How does a small helical protein get a grip on a surface of strands and loops where oily and charged groups lie side by side? The target, a cupin domain-containing protein from Verrucomicrobiales, presents tryptophan, methionine and valine among acidic side chains and arginines. A binder has to cover the nonpolar groups while leaving the polar ones with either water or a new hydrogen-bonding partner.

Target sequence: MNNQQDMSAHRFTQPGEEEVEVIGGKTHLWHSKPGFTATEDLLFVRVLIQPGEGHSFHYHPNKEEIIYFISGTAEQWLEDEMRVMGPGSSLYIPKGVVHATYNRSDSPIEFIAVITPASAEGPVTVEVGERPA

Starting binder, 73 residues: MKEKEPFDPNLSEEEQFKRYKKYYIKKMGKKLKEWYEKQGKSSGFTFEEYADELAYGFFKELKKEVDDERKNQ

Here is the predicted structure of the unmutated complex.
């Protein structure tokens, strides 16, 4: 059975029911993605970044993204621009735009990422490293 | 509470930031230089620009908290 057939299991997600994915020093709490929900368009994930951790410069060739900060304070990059982002702030990341998020504080960061489309050709994420291209 | 000492309500926001920046740079010390070398320098910042941007960002976030606490008292 594919997940598109189990509407009750994938329409409500309570705390602790998220699909958990740990990548480096980041914890992803998926609320929507293919294989978890029946979505074709919407990725929705809560991301926790511990003090001193981050996601170095990267881009999504075929996806756009909104990040909305729930708690904590982030050093947020869009290409060569940087802003310190706190709770209630957001940014829009166009397809192919290099970005990075670093936690320079003593408290965890939590943000929501909304990403579309859910599926696209090619790699989901391309890591660039310490420098914007 | 030391991080909130610069927020004297009798001072202008600009003077509060000047005090906070001095505190922030002293507190971060080597970490600020290390972050600059890894991310700020390669992105075209001078050290002063990078330090100012970080200090100001943390200042703004902490000032919101301080102002909200005083508003509710």
């Amino acid at each position: 059975m594919n997940n598109q057939q189990d509407m009750s299991a994938h329409r409500f997600t309570q705390p602790g029911e998220e699909e958990v994915e740990v990548i480096g020093g980041k914890t992803h709490l998926w609320h929507s993605k293919p294989g978890f929900t029946a979505t074709e368009d919407l990725l929705f994930v809560r991301v926790l970044i511990q003090p001193g951790e981050g996601h170095s410069f990267h881009y999504h060739p075929n996806k756009e993204e909104i990040i909305y900060f729930i708690s904590g304070t982030a050093e947020q990059w869009l290409e060569d621009e940087m802003r310190v982002m706190g709770p209630g702030s957001s940014l829009y990341i166009p397809k192919g735009v290099v970005h990075a998020t670093y936690n320079r504080s003593d408290s965890p960061i939590e943000f929501i990422a909304v990403i579309t489309p859910a599926s696209a050709e090619g790699p989901v994420t391309v890591e660039v490293g310490e420098r914007p291209a | 509470m030391k991080e909130k000492e610069p927020f004297d309500p009798n001072l202008s926001e600009e003077e509060q930031f000047k005090r906070y920046k001095k505190y922030y740079i002293k507190k971060m010390g080597k970490k600020l230089k290390e972050w600059y070398e890894k991310q700020g320098k390669s992105s075209g910042f001078t050290f002063e620009e990078y330090a100012d941007e970080l200090a100001y960002g943390f200042f703004k976030e902490l000032k919101k908290e301080v102002d909200d606490e005083r508003k509710n008292q």

All structures and binding outcomes here are predictions, with no laboratory measurement behind them.

In the starting model, the binder's third helix lays Trp35 against target Arg104, while Gln39 hydrogen-bonds to that arginine and touches target Trp77 and Tyr102. In the following loop, Ser43 and Phe45 also meet Trp77. The fourth helix sets Tyr50 and Leu54 against target Glu75 and Met82, and Phe58 against target Thr73, Arg104 and Ser105. Each candidate is made by editing the reference, the best binder so far, and is judged against it.

The first candidate has tyrosine in place of both Ser43 and Glu53, and predicted binding is far weaker. Ser43 lies against target Trp77 and Asp80, while Glu53 only grazes target Met82 and Val84. The edited binder cannot be placed reliably. A large ring may crowd the loop, but either edit could be responsible.

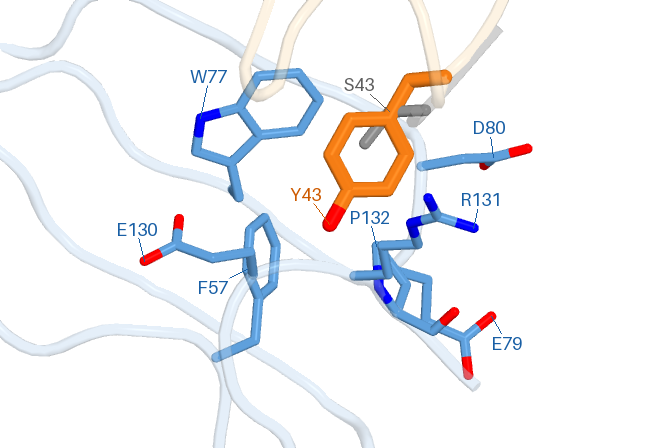
Tyrosine in place of Ser43, overlaid on the reference's pose near target Trp77 and Asp80, with the old side chain gray, the new one orange and target residues blue. Dashes in these pictures mark polar contacts in a single prediction; a bond that most other predictions lack is treated as absent in the text.

Leucine in place of Lys38, methionine in place of Gln39 and aspartate in place of Ser43 are together strongly disfavored by the calculation. No dependable complex emerges, so any explanation is an inference. Methionine cannot reproduce the glutamine's hydrogen bond to target Arg104, and aspartate would bring a negative charge close to target Asp80.

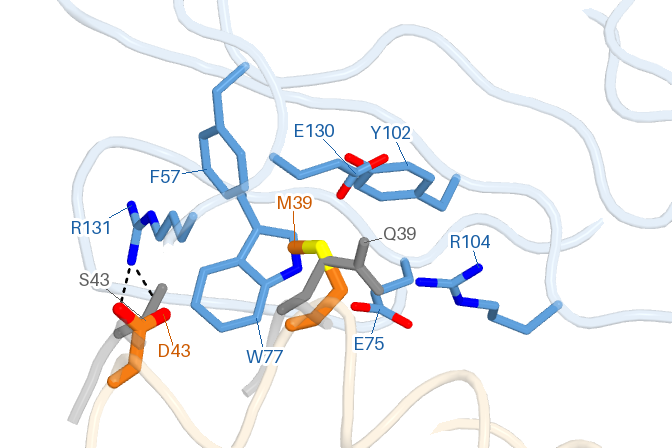
Methionine in place of Gln39 and aspartate in place of Ser43, with target Trp77, Tyr102 and Arg104.

Next come threonine in place of Gln39, asparagine in place of Ser43, tyrosine in place of Phe58 and isoleucine in place of Val66. Predicted affinity is higher, and this candidate becomes the reference. Tyr58 keeps the old ring's contacts, reaches target Val84 and hydrogen-bonds to the backbone of target Thr73 and Arg104. Thr39 trades the bond to Arg104 for one to target Glu75, and meets target Phe57 as well as Trp77 and Tyr102. Asn43 keeps the serine's neighbors, and position 66 has no lasting contact. Satisfying polar groups beside nonpolar contacts plausibly helps, though no single edit can take the credit.

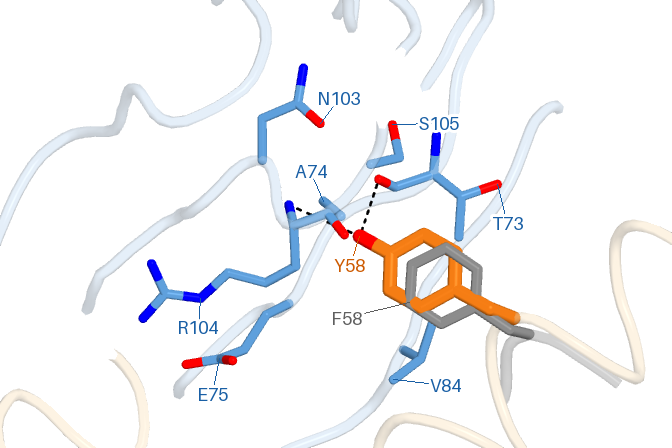
Tyrosine in place of Phe58, among target Thr73, Val84, Arg104 and Ser105.

Alanine in place of Pro6 with asparagine in place of Lys38 is predicted to improve binding, and both edits are carried forward. Position 6, in the first helix, does not engage the target, and position 38 touches target Glu130 before and after. Elsewhere, binder Tyr50 gains contact with target Trp77 and binder Leu54 with target Met82, while binder Tyr24 loses a recently acquired hydrogen bond to the target's Arg104 backbone. These shifts do not clearly explain the gain.

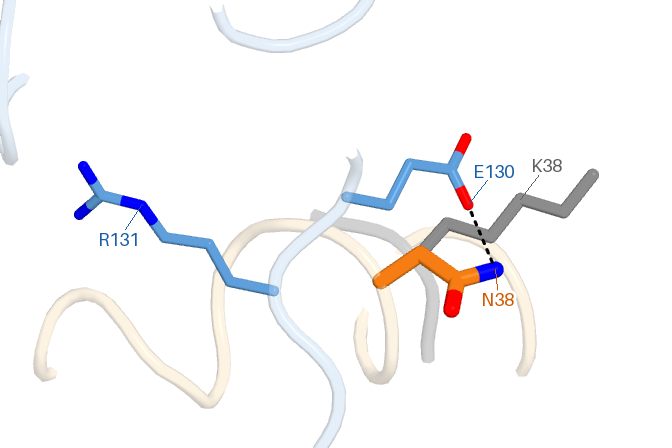
Asparagine in place of Lys38, beside target Glu130 and Arg131.

With tryptophan in place of Phe45 and glycine in place of Glu61, the candidate is a poorer predicted binder. The larger loop ring stays on target Trp77, adds target Glu81 and Met82, and bonds to the Asp80 backbone. Glycine, however, gives up the glutamate's contacts with target Thr73 and Gly86, and binder Tyr58 loses its bond to Thr73. Glycine tends to loosen a helix, which may outweigh anything the tryptophan offers.

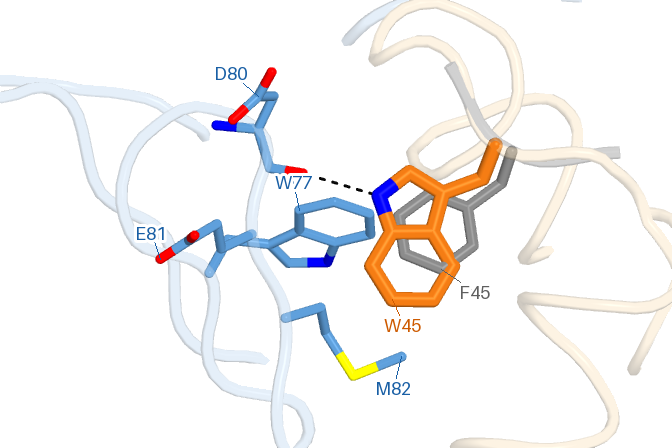
Tryptophan in place of Phe45, with target Trp77, Asp80, Glu81 and Met82.

Valine in place of Met28 and tryptophan in place of Gly40 make predicted affinity much lower. Valine loses a glancing contact with target Arg104. Trp40, on the third helix, bonds to target Glu75 and lies against Trp77 and Met82, but binder Tyr50 and Leu54 both lose Met82. The new ring may be competing for surface that the fourth helix already covers.

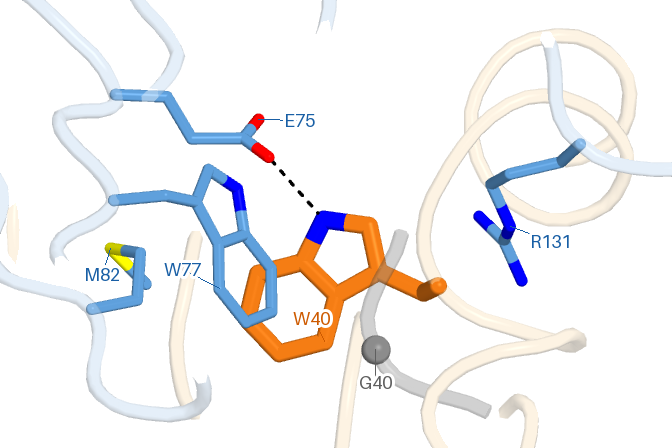
Tryptophan in place of Gly40, with target Glu75, Trp77 and Met82.

Arginine in place of Asn38, lysine in place of Tyr50 and serine in place of Glu61 are predicted to impair binding severely. The calculation finds no convincing bound arrangement. In the reference, Tyr50 hydrogen-bonds to target Glu75 and rests on target Trp77 and Met82. Lysine might pair with the acid but lacks the broad ring, a plausible cost, although the other edits also alter interface residues.

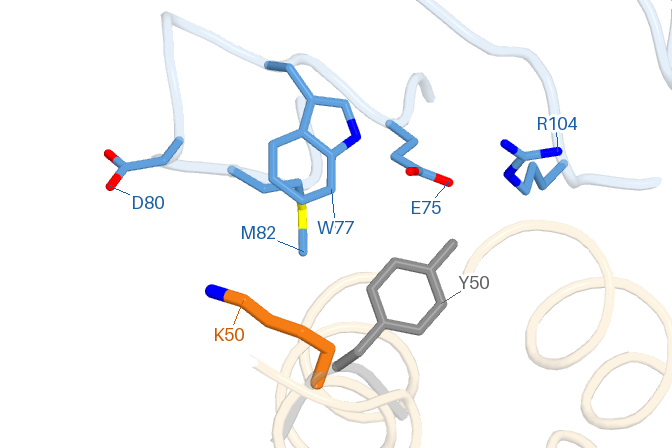
Lysine in place of Tyr50, near target Glu75, Trp77 and Met82.

Another candidate carries valine in place of Tyr24, methionine in place of Lys27, arginine in place of Lys41 and glutamine in place of Asn43. Its predicted binding is much weaker. Positions 24 and 27, on the second helix, lose faint contacts with target Arg104 and Asp106, and binder Leu54 also parts from Arg104. Position 41 remains unengaged, while Gln43 keeps its predecessor's partners and adds target Phe57. Such modest changes do not account for so large a drop.

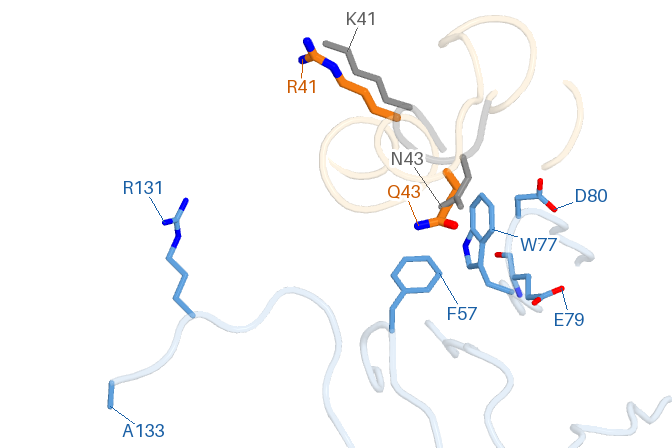
Glutamine in place of Asn43 and arginine in place of Lys41, with target Phe57, Trp77 and Asp80.

Phenylalanine in place of both Trp35 and Tyr58, with lysine in place of Thr39, gives a far poorer predicted binder. Its position on the target is unresolved, but the old contacts suggest several costs. The ring against target Arg104 shrinks, position 58 loses the hydroxyl that bonds to the target backbone, and a long, charged chain arrives where threonine fits among target Phe57, Trp77 and Tyr102.

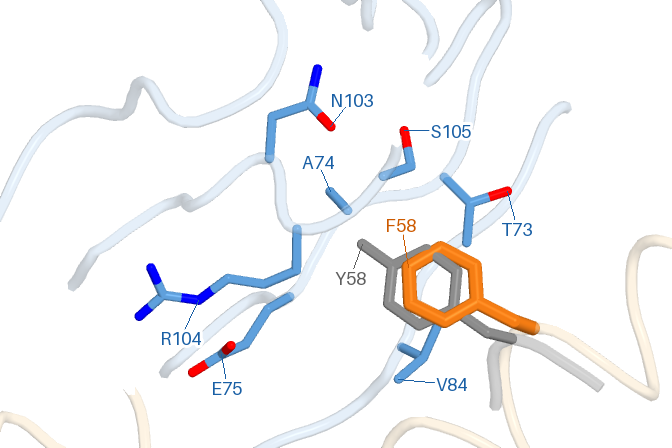
Phenylalanine in place of Tyr58, near target Thr73, Val84 and Arg104.

The same three edits return with lysine in place of Asn38, and predicted affinity is again far below that of the reference. There is still no trustworthy model of the complex. Lysine could in principle attract nearby target Glu130, but restoring it does not rescue this combination.

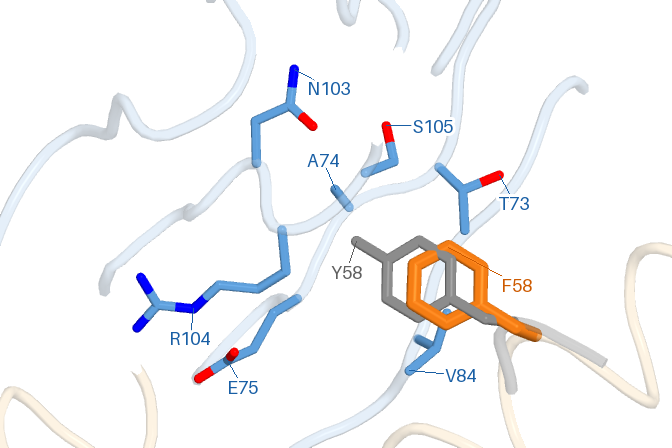
Phenylalanine in place of Tyr58, with target Thr73, Arg104 and Ser105.

Tryptophan in place of both Tyr24 and Tyr50, tyrosine in place of Glu37 and threonine in place of Asn43 are heavily disfavored by the calculation. No reliable placement is found. Positions 24 and 37 have little or no target contact in the reference, so suspicion falls on the others. Tryptophan may not match the reach of Tyr50 toward target Glu75, and branched threonine may fit poorly beside target Trp77 and Asp80.

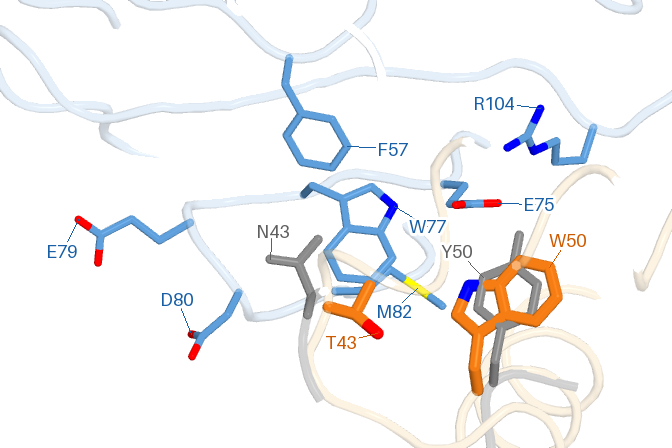
Threonine in place of Asn43 and tryptophan in place of Tyr50, overlaid on the reference's pose near target Glu75, Trp77 and Asp80.

With lysine in place of both Glu37 and Tyr50, and tyrosine in place of Phe45, predicted binding is far weaker. This candidate also lacks a well-defined complex. It adds a hydroxyl to the loop ring on target Trp77 and removes the ring covering target Glu75 and Met82. Lys50 has now fared badly with different companions, which suggests, without proving, that the tyrosine matters.

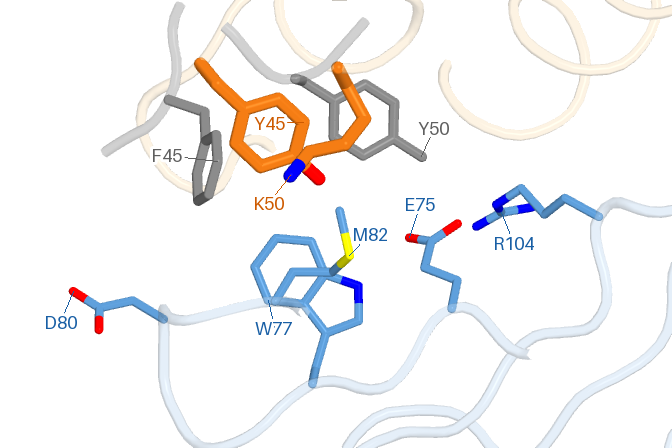
Lysine in place of Tyr50 and tyrosine in place of Phe45, with target Glu75, Trp77 and Met82.

Tyrosine in place of Trp35 and phenylalanine in place of Glu61 are predicted to impair binding. Tyr35 still meets target Arg104, and Phe61 extends the old contacts to target Val84, Met85 and Pro87. Meanwhile binder Thr39, Tyr50 and Leu54 lose touch with target Phe57, Trp77 and Arg104, respectively. Wider coverage at the edge may come at the expense of fit in the center.

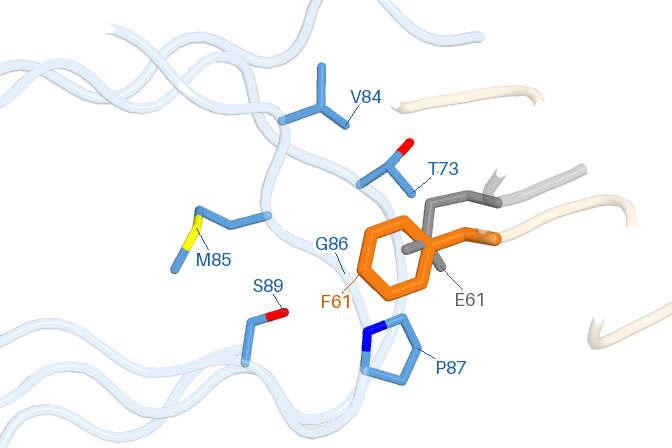
Phenylalanine in place of Glu61, with target Thr73, Val84, Met85, Gly86 and Pro87.

Arginine in place of Lys4, glutamate in place of Lys22 and proline in place of Ser42 are favored by the calculation, and all three enter the reference. Of these, only position 42 touches the target, exchanging a hydrogen bond to the Arg131 backbone for close contact with Arg131 and Pro132. Binder Tyr24 regains its bond to the target's Arg104 backbone, while binder Tyr50 and Leu54 lose target Trp77 and Met82, respectively. Proline restricts backbone motion and may hold the loop in a suitable shape, though the other edits could contribute through the binder's fold.

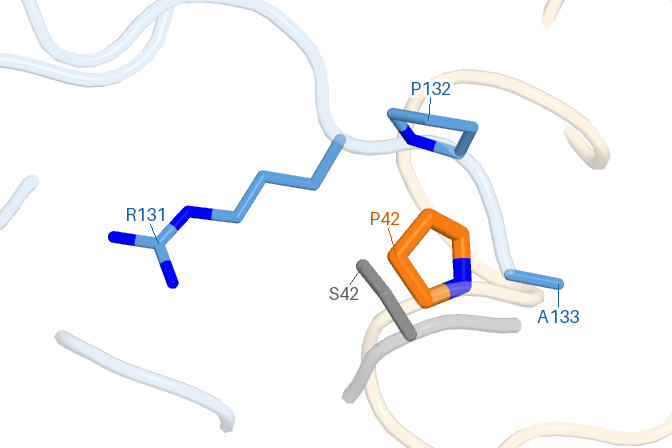
Proline in place of Ser42, beside target Arg131, Pro132 and Ala133.

Serine in place of Asn10 and arginine in place of Lys33 leave predicted affinity about the same, so the reference stands. Neither the loop position nor the one on the third helix makes lasting contact with the target, before or after.

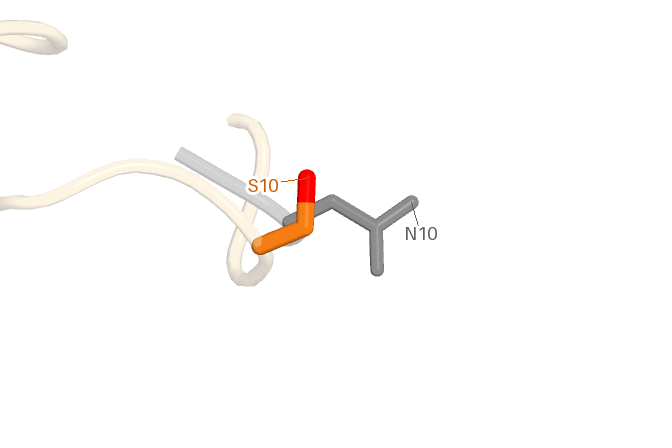
Serine in place of Asn10, with no target residue near enough to draw.

Phenylalanine in place of Tyr24 with asparagine in place of Tyr58 makes a much poorer predicted binder. Without its hydroxyl, position 24 loses the bond to the target's Arg104 backbone. Asn58 bonds to target Thr73 but gives up the ring's contacts with Thr73, Val84, Arg104 and Ser105. Since an earlier candidate improved while losing the Tyr24 bond, the missing ring at 58 is the likelier cause.

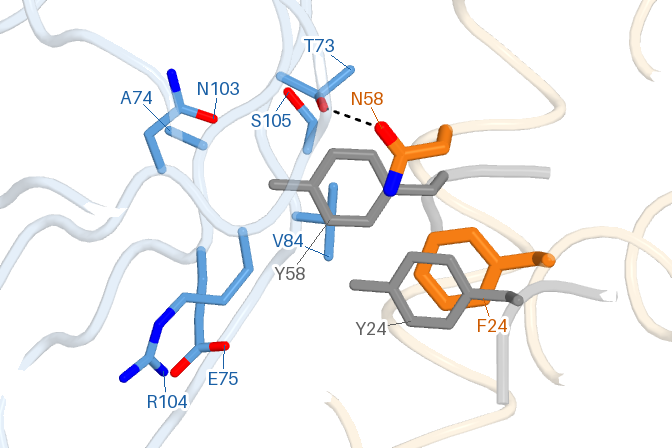
Asparagine in place of Tyr58 and phenylalanine in place of Tyr24, with target Thr73, Val84 and Arg104.

When serine in place of Asn10 is paired with lysine in place of Asn72, predicted binding is essentially unchanged, and neither edit is kept. Both positions stay out of the interface. Binder Asn38 loses contact with target Glu130, and binder Glu53 with target Met82, hinting that these contacts count for little.

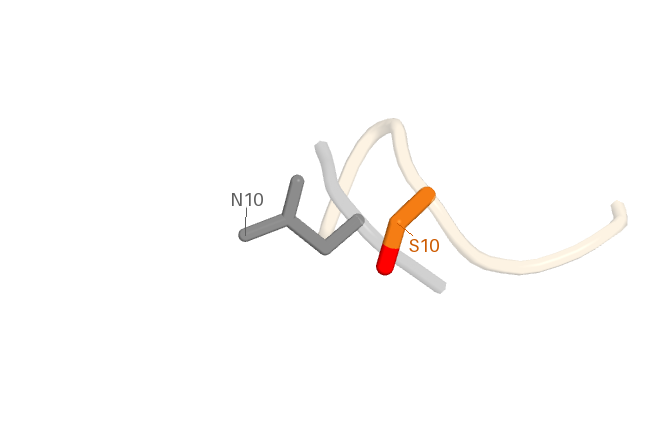
Serine in place of Asn10, with no target residue close by.

A candidate with phenylalanine in place of both Trp35 and Tyr58, glutamate in place of Asn38 and leucine in place of Glu53 has lower predicted affinity. Phe35 stays on target Arg104 and Leu53 on target Met82. Glu38 forms a salt bridge with Arg104 but sits near the like charge of target Glu130. Binder positions 58 and 24 lose their bonds to the target backbone, which may explain the decline. Both phenylalanines appear here in a defined complex, which points to Lys39 as a likely source of the earlier, larger losses, although the accompanying residues differ.

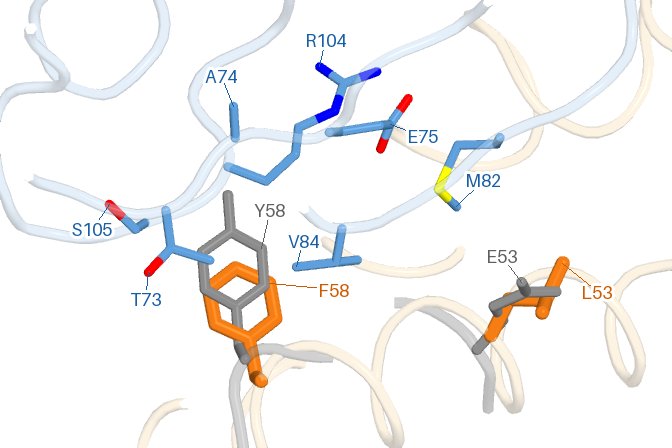
Phenylalanine in place of Tyr58 and leucine in place of Glu53, with target Thr73, Met82 and Arg104.

The best design overall is the reference that introduced Pro42. It also carries Arg4, Ala6, Glu22, Asn38, Thr39, Asn43, Tyr58 and Ile66. Its predicted binding is far stronger than that of the starting binder, and its interface is modelled with confidence.

Final sequence: MKEREAFDPNLSEEEQFKRYKEYYIKKMGKKLKEWYENTGKPNGFTFEEYADELAYGYFKELKKEIDDERKNQ

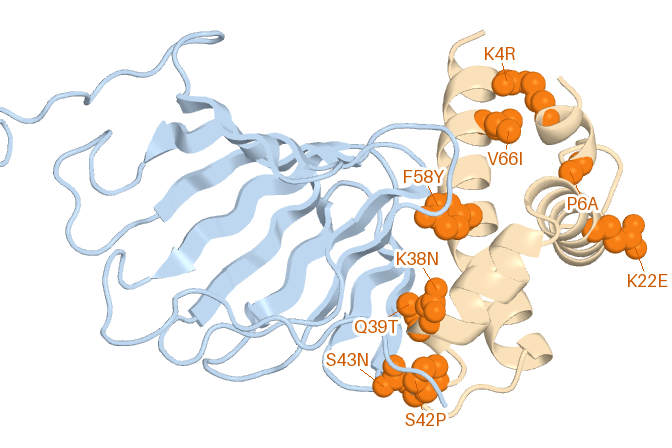
The whole final complex, with the target pale blue, the binder pale orange and side chains that differ from the start as orange spheres.

The predictions favor a binder whose side chains combine close nonpolar contact with a well-placed hydrogen bond. Tyrosine at 58 is the clearest example, with its ring against target Thr73, Val84, Arg104 and Ser105 and its hydroxyl bonded to the backbone. Binder Tyr50 plays a similar part at target Glu75 and Met82, and compact Thr39 fits among the target's aromatic residues while bonding to Glu75. Around them, binder Trp35, Leu54 and Tyr24 engage target Arg104, and binder Lys27 pairs with target Asp106. The favored loop has proline at 42 against target Arg131 and Pro132, with a small polar residue at 43 and phenylalanine at 45 on target Trp77.

The calculations disfavor candidates with lysine at binder position 39 or 50, smaller rings at 35, loss of the ring or hydroxyl at 58, bulky aromatics at 40 or 43, or glycine or phenylalanine at 61. Because every candidate combines edits, each of these preferences is an inference. Across them, new contacts tend not to raise predicted affinity when they come at the cost of the central fit around target Glu75, Trp77 and Arg104.